# A nanobody against a bacterial LexA-family transcriptional repressor

Target, a bacterial transcriptional repressor of the LexA family: MNLTFTERQGQFLAYIHQYSLVNGCTPAEADMQRFFQITPPSVHSMVLTLERRGFIRRVAGQARSITLAIAPESLPSLLRVQPTSGQT

Starting nanobody, numbered sequentially along its chain: QVQLVETGGGLVQAGGSLRLSCAASGSISSIRNMGWFRQAPGKEREFVATISWSGGSTYYADSVKGRFTISRDNGKNMVYLQMHSLKPEDTAIYYCAAEEYDPENDYYEISYWGQGTQVTVSS

Modelled complex:
């Protein structure tokens, strides 16, 4: 089994983990598109790629069903911090 | 390098219409999709619509479905956002964005952003 993920894939995996720790549920694809600032089709393509490569499990058609399939300690630090809410 | 220039923003009354244009220039052969995002004051930038460069496939945010139409002109490297039935909550800076295919990750990433054009909808 090859668990080597790219840097970008690692960022998506790290986000899924961190979101789950903070919110008590897994992110929806819409949460990922807002965080990564990409289109809905692009998020979906990444989710399918992460599933195909064995880094996540999910239930097709079920929102917030993504779970990590790899150990959290193997994940990189998340490079993007939350945007400040006070910026105008 | 690709440059994106938005035009067509302005002030319009609620219920009105406006058409935004985005011109792409430079090394555009790598572009696979183009789209629109918007950012209202005090909010994060949000997805509005996207269209594939070659196939004309479109995708819309739920908040604009039925009111906005994205289209393109292949011969002029132009993308348009036709907006109808505008509401005050549509007030935002509208950004054009261009996606390139990322073969390492097998997905699309936004590589270029325009400077934005202001749309203001008054009641």
């Amino acid at each position: 089994m090859n668990l080597t993920f790219t840097e970008r894939q690692g960022q998506f995996l790290a986000y899924i983990h961190q979101y789950s720790l903070v919110n008590g549920c897994t992110p929806a694809e819409a949460d990922m598109q807002r965080f990564f600032q990409i289109t809905p089709p692009s998020v979906h393509s990444m989710v399918l790629t992460l599933e195909r490569r064995g880094f996540i499990r999910r239930v097709a058609g079920q929102a917030r069903s993504i779970t990590l399939a790899i150990a959290p300690e193997s994940l990189p630090s998340l490079l993007r911090v939350q945007p400040t809410s006070g910026q105008t | 390098q690709v440059q994106l220039v938005e035009t067509g923003g302005g002030l319009v009354q609620a219920g009105g219409s406006l058409r935004l244009s985005c011109a792409a220039s430079g090394s555009i052969s790598s572009i696979r999709n183009m789209g629109w995002f918007r950012q209202a004051p005090g909010k994060e930038r949000e997805f509005v619509a996207t269209i594939s460069w070659s196939g004309g496939s479109t995708y819309y945010a739920d908040s604009v479905k039925g009111r906005f139409t994205i289209s393109r002109d292949n011969g002029k490297n132009m993308v348009y956002l036709q907006m109808h039935s505008l509401k005050p909550e549509d007030t935002a800076i509208y950004y054009c964005a261009a996606e390139e295919y990322d073969p390492e990750n097998d997905y699309y990433e936004i590589s270029y952003w325009g400077q934005g054009t202001q749309v203001t909808v008054s009641s």

All structures and binding effects described here are model predictions, not experimental findings.

## CDR3 and the target's polar side chains

The first mutant carried Asp106→Leu in the nanobody's CDR3 loop and ranked level with the starting design. Aspartate had formed a salt bridge with target Arg52. Leucine instead packed against target Thr49 and hydrogen-bonded to it through the backbone, while binder Asn105 lost contact with target Met46. Gains and losses apparently balanced, and the starting design remained the running best.

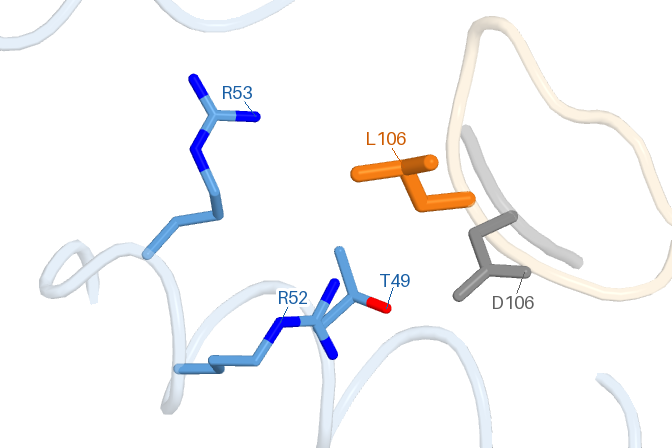
Asp106→Leu beside target Thr49, Arg52 and Arg53, with the old side chain in gray, the new one in orange and target residues in blue. These views use one predicted model apiece and draw its polar contacts as dashes; the description keeps to bonds found in a majority of the models.

With Asp106→Tyr/Glu109→Ser, the modelled interaction got weaker. The salt bridges to target Arg52 and Arg8 both disappeared, and little replaced them: Tyr106 only grazed target Ser45 and Thr49, and Ser109 hardly reached target Ile38. Removing two acids near arginines was a plausible cause, although the cost could not be divided between the changes.

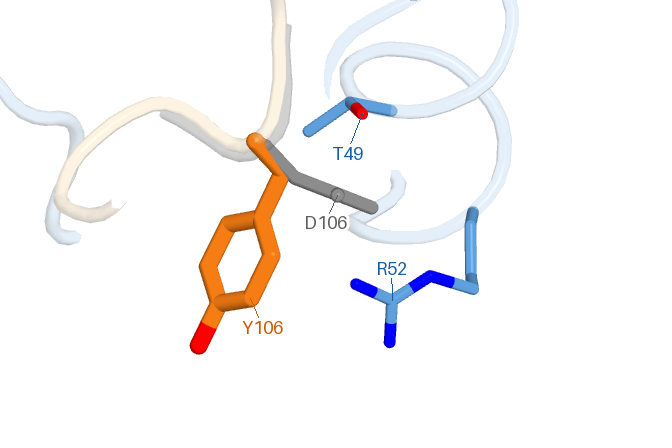
Asp106→Tyr with target Thr49 and Arg52.

The single change Glu99→Tyr, near the start of CDR3, also ranked lower. Glutamate had hydrogen-bonded to target Thr39 and Ser42, whereas tyrosine kept only the packing against Thr39. New backbone hydrogen bonds formed elsewhere, but binder Arg45 lost one to target Gln37 and binder Tyr59 drew away from target Pro40. A carboxylate, which readily accepts hydrogen bonds, seemed to suit these target hydroxyls better than a bulky ring did.

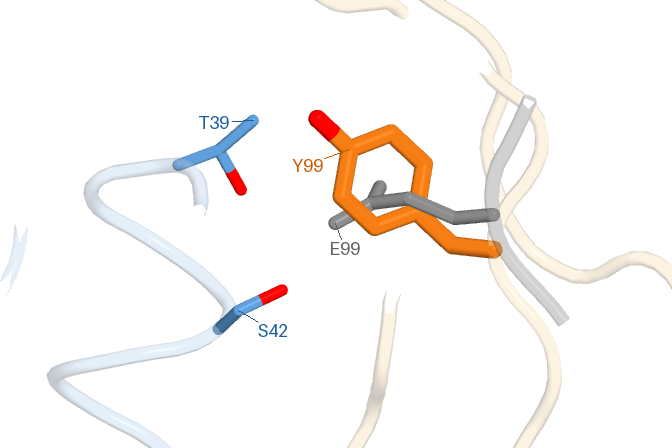
Glu99→Tyr with target Thr39 and Ser42.

The predicted effect of Glu109→Thr was negative. Short and uncharged, threonine could not maintain the salt bridge with target Arg8 and merely brushed that residue and Ile38. Binder Asn105 and Tyr107 also lost packing against target Met46 and Ser42, respectively. The result suggested that negative charge was useful near Arg8.

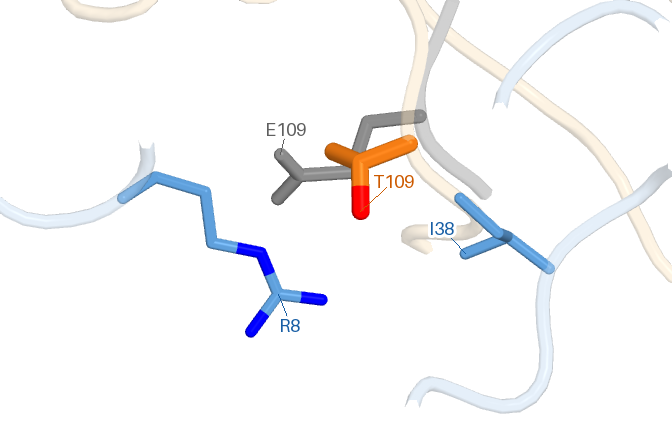
Glu109→Thr with target Arg8 and Ile38.

Glu99→Arg was predicted to diminish binding sharply. The model could not place this mutant on the target reliably, so there were no new contacts to compare. Arginine is longer than glutamate, opposite in charge and a hydrogen-bond donor, and it presumably could not take over the bonds to target Thr39 and Ser42. Both replacements pointed to a preference for the acid at binder position 99.

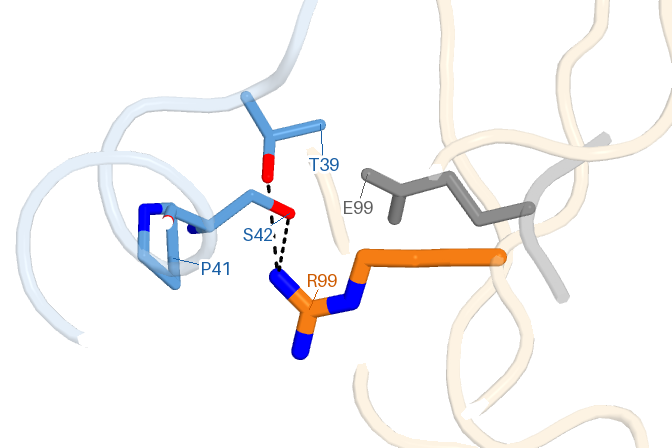
Glu99→Arg with target Thr39, Pro41 and Ser42.

## The middle of CDR3 and its neighbours

The Asn105→Leu mutant was expected to be a weaker binder than the starting design, which was still the running best. Asparagine had hydrogen-bonded to target Thr6 and packed against Thr6, Arg8 and Met46. Leucine is similar in size but has no polar side-chain atoms, and it kept only a glancing contact with Thr6. The neighbouring salt bridge from binder Asp106 to target Arg52 was lost too, suggesting that a polar side chain at 105 helped position the loop.

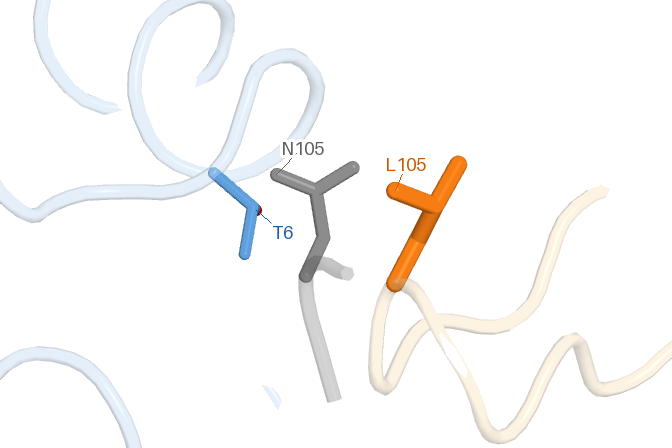
Asn105→Leu near target Thr6, with the old binder superimposed on the new pose.

Asp106→Leu/Glu109→Asp ranked far higher and became the running best. Leu106 again traded the salt bridge with target Arg52 for packing and a backbone hydrogen bond at Thr49. Asp109, shorter than the glutamate it replaced, gave up its salt bridge and only lightly touched target Arg8, Ile38 and Ser42. Elsewhere, binder Asn105 and Tyr108 gained backbone hydrogen bonds to target Gln9 and Ser45, and binder Phe37 packed against target Gln37. The losses included the hydrogen bond from binder Glu99 to target Ser42.

Because Asp106→Leu alone had made no difference, the gain depended on Asp109, although it may have required both changes. Unlike serine and threonine, aspartate preserved the negative charge, and its shorter reach may have let the loop settle more favorably. The contacts did not fully explain so large a gain, since the same new backbone bonds had appeared in the lower-ranked Glu99→Tyr mutant.

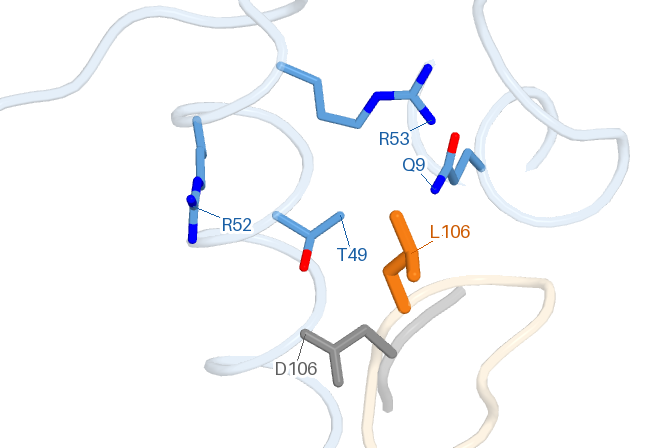
Asp106→Leu with target Gln9, Thr49, Arg52 and Arg53.

On this new background, Asn105→Asp left predicted binding essentially unchanged and was not retained. Aspartate reproduced asparagine's hydrogen bond to target Thr6, its packing against Arg8 and its backbone bond to Gln9. The two side chains have nearly the same shape and both accept hydrogen bonds, which apparently mattered more here than charge.

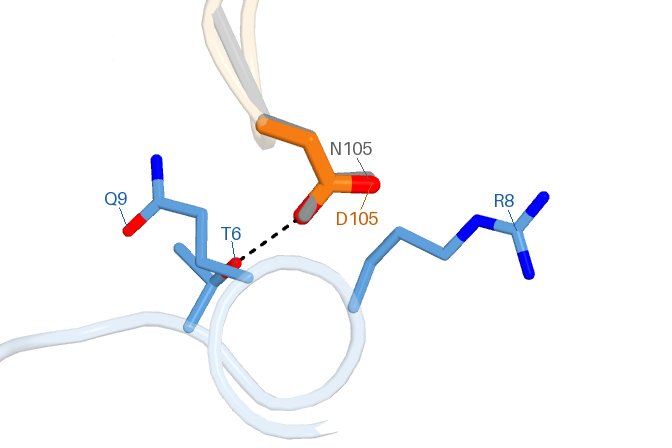
Asn105→Asp with target Thr6, Arg8 and Gln9.

Tyr59→Arg/Tyr107→Arg, spanning CDR2 and CDR3, had a strongly negative predicted effect. No dependable pose emerged. In the running best, Tyr59 had rested against target Pro40 and Pro41, while Tyr107 had hydrogen-bonded to target Arg8 and packed against Arg8, Phe12, Ser45 and Met46. Flat aromatic rings suit such largely nonpolar surfaces, and an arginine at 107 could also have been repelled by Arg8. Neither change was tested alone, so either or both could have been responsible.

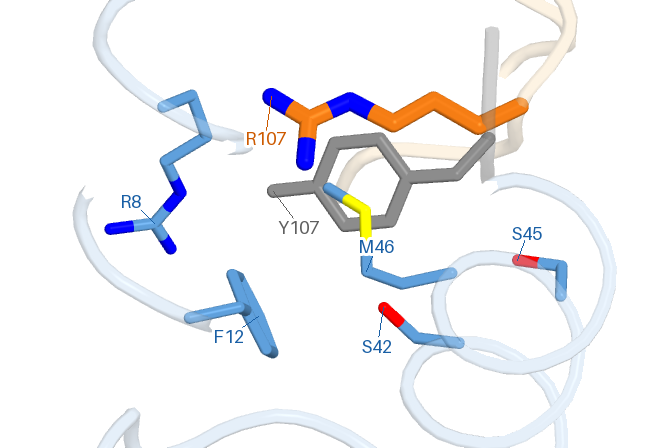
Tyr107→Arg with target Arg8, Phe12, Ser42, Ser45 and Met46, the mutant superimposed on the earlier design's pose.

After Asn105→Pro, the modelled interaction became much weaker. Proline packed against target Thr6 but hydrogen-bonded to neither Thr6 nor Gln9. The disturbance spread along the loop: Leu106 lost its backbone bond to target Thr49, and Tyr107 lost its hydrogen bond to target Arg8 and its packing against Phe12. Proline restricts the backbone and lacks an amide hydrogen, so it probably distorted this stretch. New bonds from binder Glu99 to target Ser42 and from binder Asp109 to target Arg8 did not compensate.

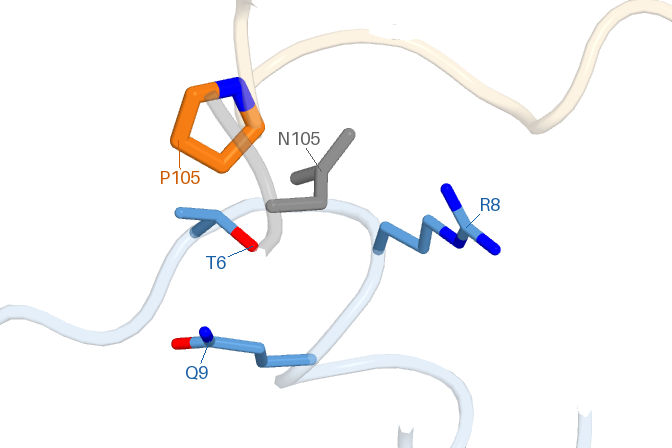
Asn105→Pro with target Thr6, Arg8 and Gln9.

## CDR1 and CDR3, from target Pro41 to Arg53

Asn33→Tyr, in CDR1, was predicted to boost binding. Asparagine had scarcely reached target Pro41, whereas the larger tyrosine packed against it, joining binder Thr50 and Tyr59 around that residue. Aromatic rings often pair well with the ring of proline, and this added contact was the likely source of the gain. The mutant became the running best, carrying Tyr33 along with Leu106 and Asp109.

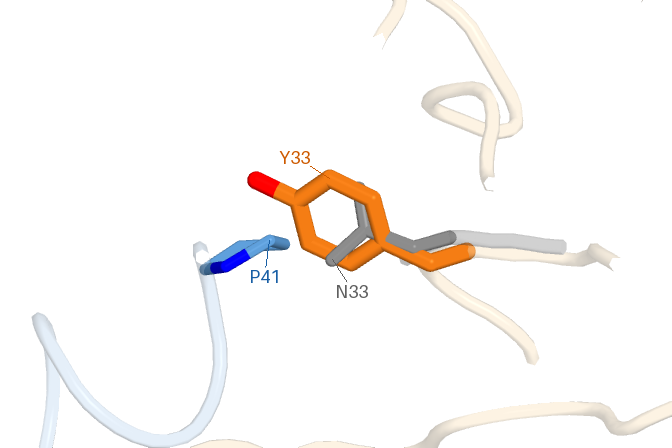
Asn33→Tyr with target Pro41.

Against that design, Tyr33→Arg/Tyr108→Ser ranked lower. Arg33 still packed against target Pro41, though without an aromatic face. Ser108 kept the backbone hydrogen bond to target Ser42 but lost both the backbone bond and the packing that tyrosine had made with Ser45. Binder Tyr107 also slipped off target Phe12. The bonds from Glu99 to target Ser42 and from Asp109 to target Arg8 appeared again without offsetting the loss, which could not be assigned to either change.

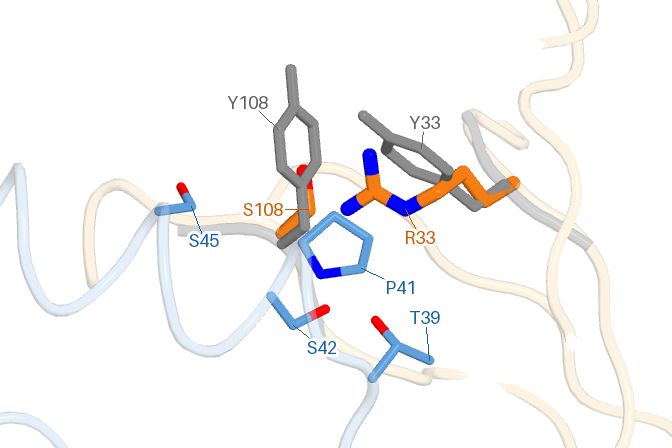
Tyr33→Arg/Tyr108→Ser with target Thr39, Pro41, Ser42 and Ser45.

The predicted effect of Ile28→Leu/Leu106→Glu was neutral, and the running best stood. Position 28, in CDR1, made no persistent target contact with either side chain. Glu106 preserved the packing and backbone bond at target Thr49 and added salt bridges to Arg52 and Arg53. These brought no evident benefit, perhaps because charged groups on a protein surface give up favorable contacts with water when they pair.

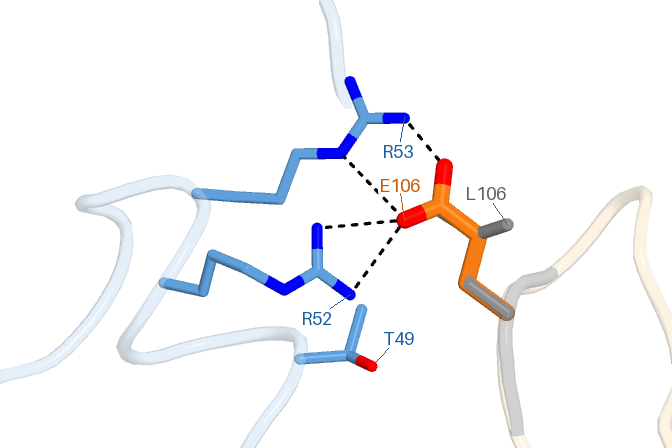
Leu106→Glu with target Thr49, Arg52 and Arg53.

Leu106→Ser likewise ranked about the same and was not carried forward. Even this small polar residue packed against target Thr49 and kept the backbone hydrogen bond to it. Since leucine, glutamate and serine behaved alike, binder position 106 seemed to contribute mainly through its backbone.

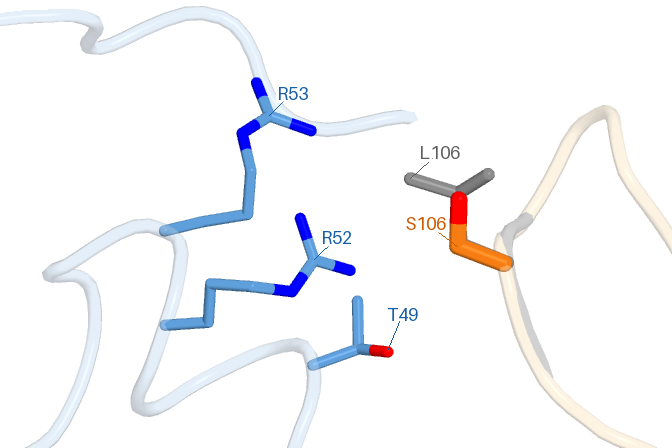
Leu106→Ser with target Thr49, Arg52 and Arg53.

Asn105→Asp, now made in the presence of Tyr33, produced no appreciable shift in the modelled interaction. The contacts with target Thr6, Arg8 and Gln9 were once more preserved, supporting the view that either small polar residue could serve. The running best kept its asparagine.

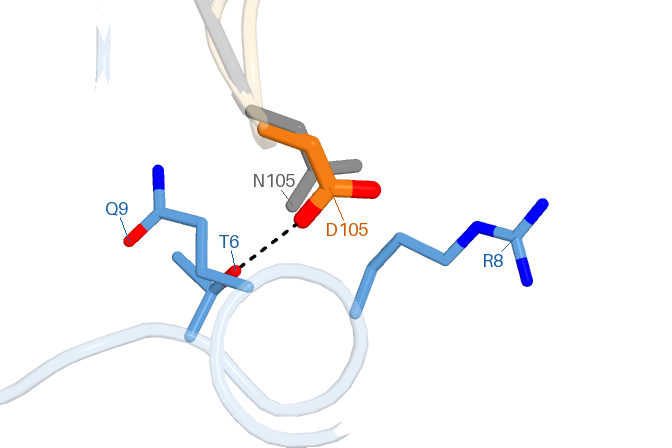
Asn105→Asp with target Thr6, Arg8 and Gln9.

The Tyr33→Leu mutant was expected to be a much weaker binder. Leucine still packed against target Pro41, but binder Leu106 and Tyr108 lost their packing against target Thr49 and Ser45, even as Asp109 formed a salt bridge with target Arg8. Merely touching the proline was evidently not enough. A flat ring may have seated the nanobody better than a branched side chain, although the contacts did not account for the size of the drop.

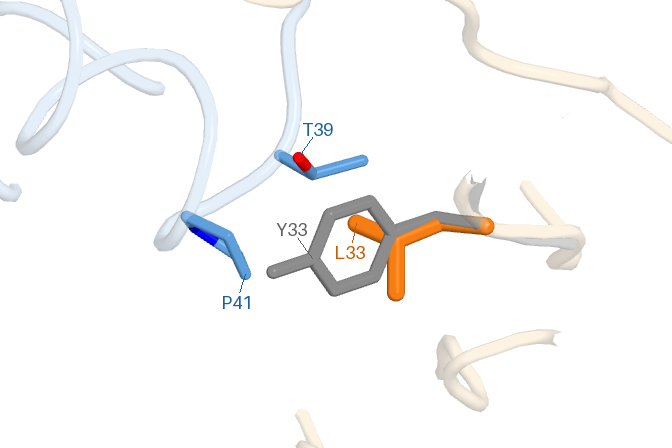
Tyr33→Leu with target Thr39 and Pro41.

## The interface as a whole

The best design overall was Asn33→Tyr/Asp106→Leu/Glu109→Asp, which ranked far higher than the starting nanobody and had a confidently predicted interface.

Its sequence: QVQLVETGGGLVQAGGSLRLSCAASGSISSIRYMGWFRQAPGKEREFVATISWSGGSTYYADSVKGRFTISRDNGKNMVYLQMHSLKPEDTAIYYCAAEEYDPENLYYDISYWGQGTQVTVSS

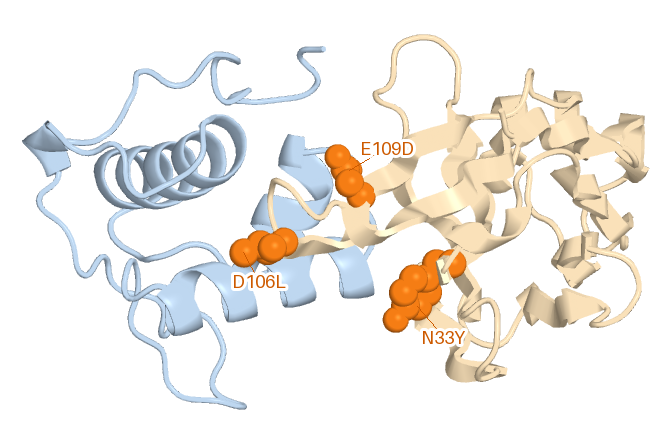
The whole final complex, with the target in pale blue, the binder in pale orange and the side chains that differ from the start as orange spheres.

The predictions favored aromatic cover for the target stretch from Gln37 to Pro41. Binder Tyr33, Thr50 and Tyr59 surrounded Pro41, and framework Phe37 and Phe47 covered the residues before it. Tyrosine was the best residue tried at 33, whereas the roles of Thr50, the two phenylalanines and a salt bridge from binder Glu44 to target Arg80 were not tested.

In CDR3, the predictions favored glutamate at 99 facing target Thr39, and asparagine or aspartate at 105 facing target Thr6. They also supported keeping Tyr107 against target Arg8, Phe12 and Met46 and Tyr108 against target Ser45, although each tyrosine was replaced only alongside another change. Position 106 accepted varied side chains while its backbone bonded to target Thr49. At 109, the short acid aspartate did best, in combination with Leu106.

Predicted binding suffered with tyrosine or arginine at 99, leucine or proline at 105, threonine at 109 and leucine at 33, and in every mutant that introduced an arginine. Extra salt bridges to the target's arginines were no guarantee of improvement. The predictions instead favored keeping aromatic packing and the CDR3 backbone hydrogen bonds intact together.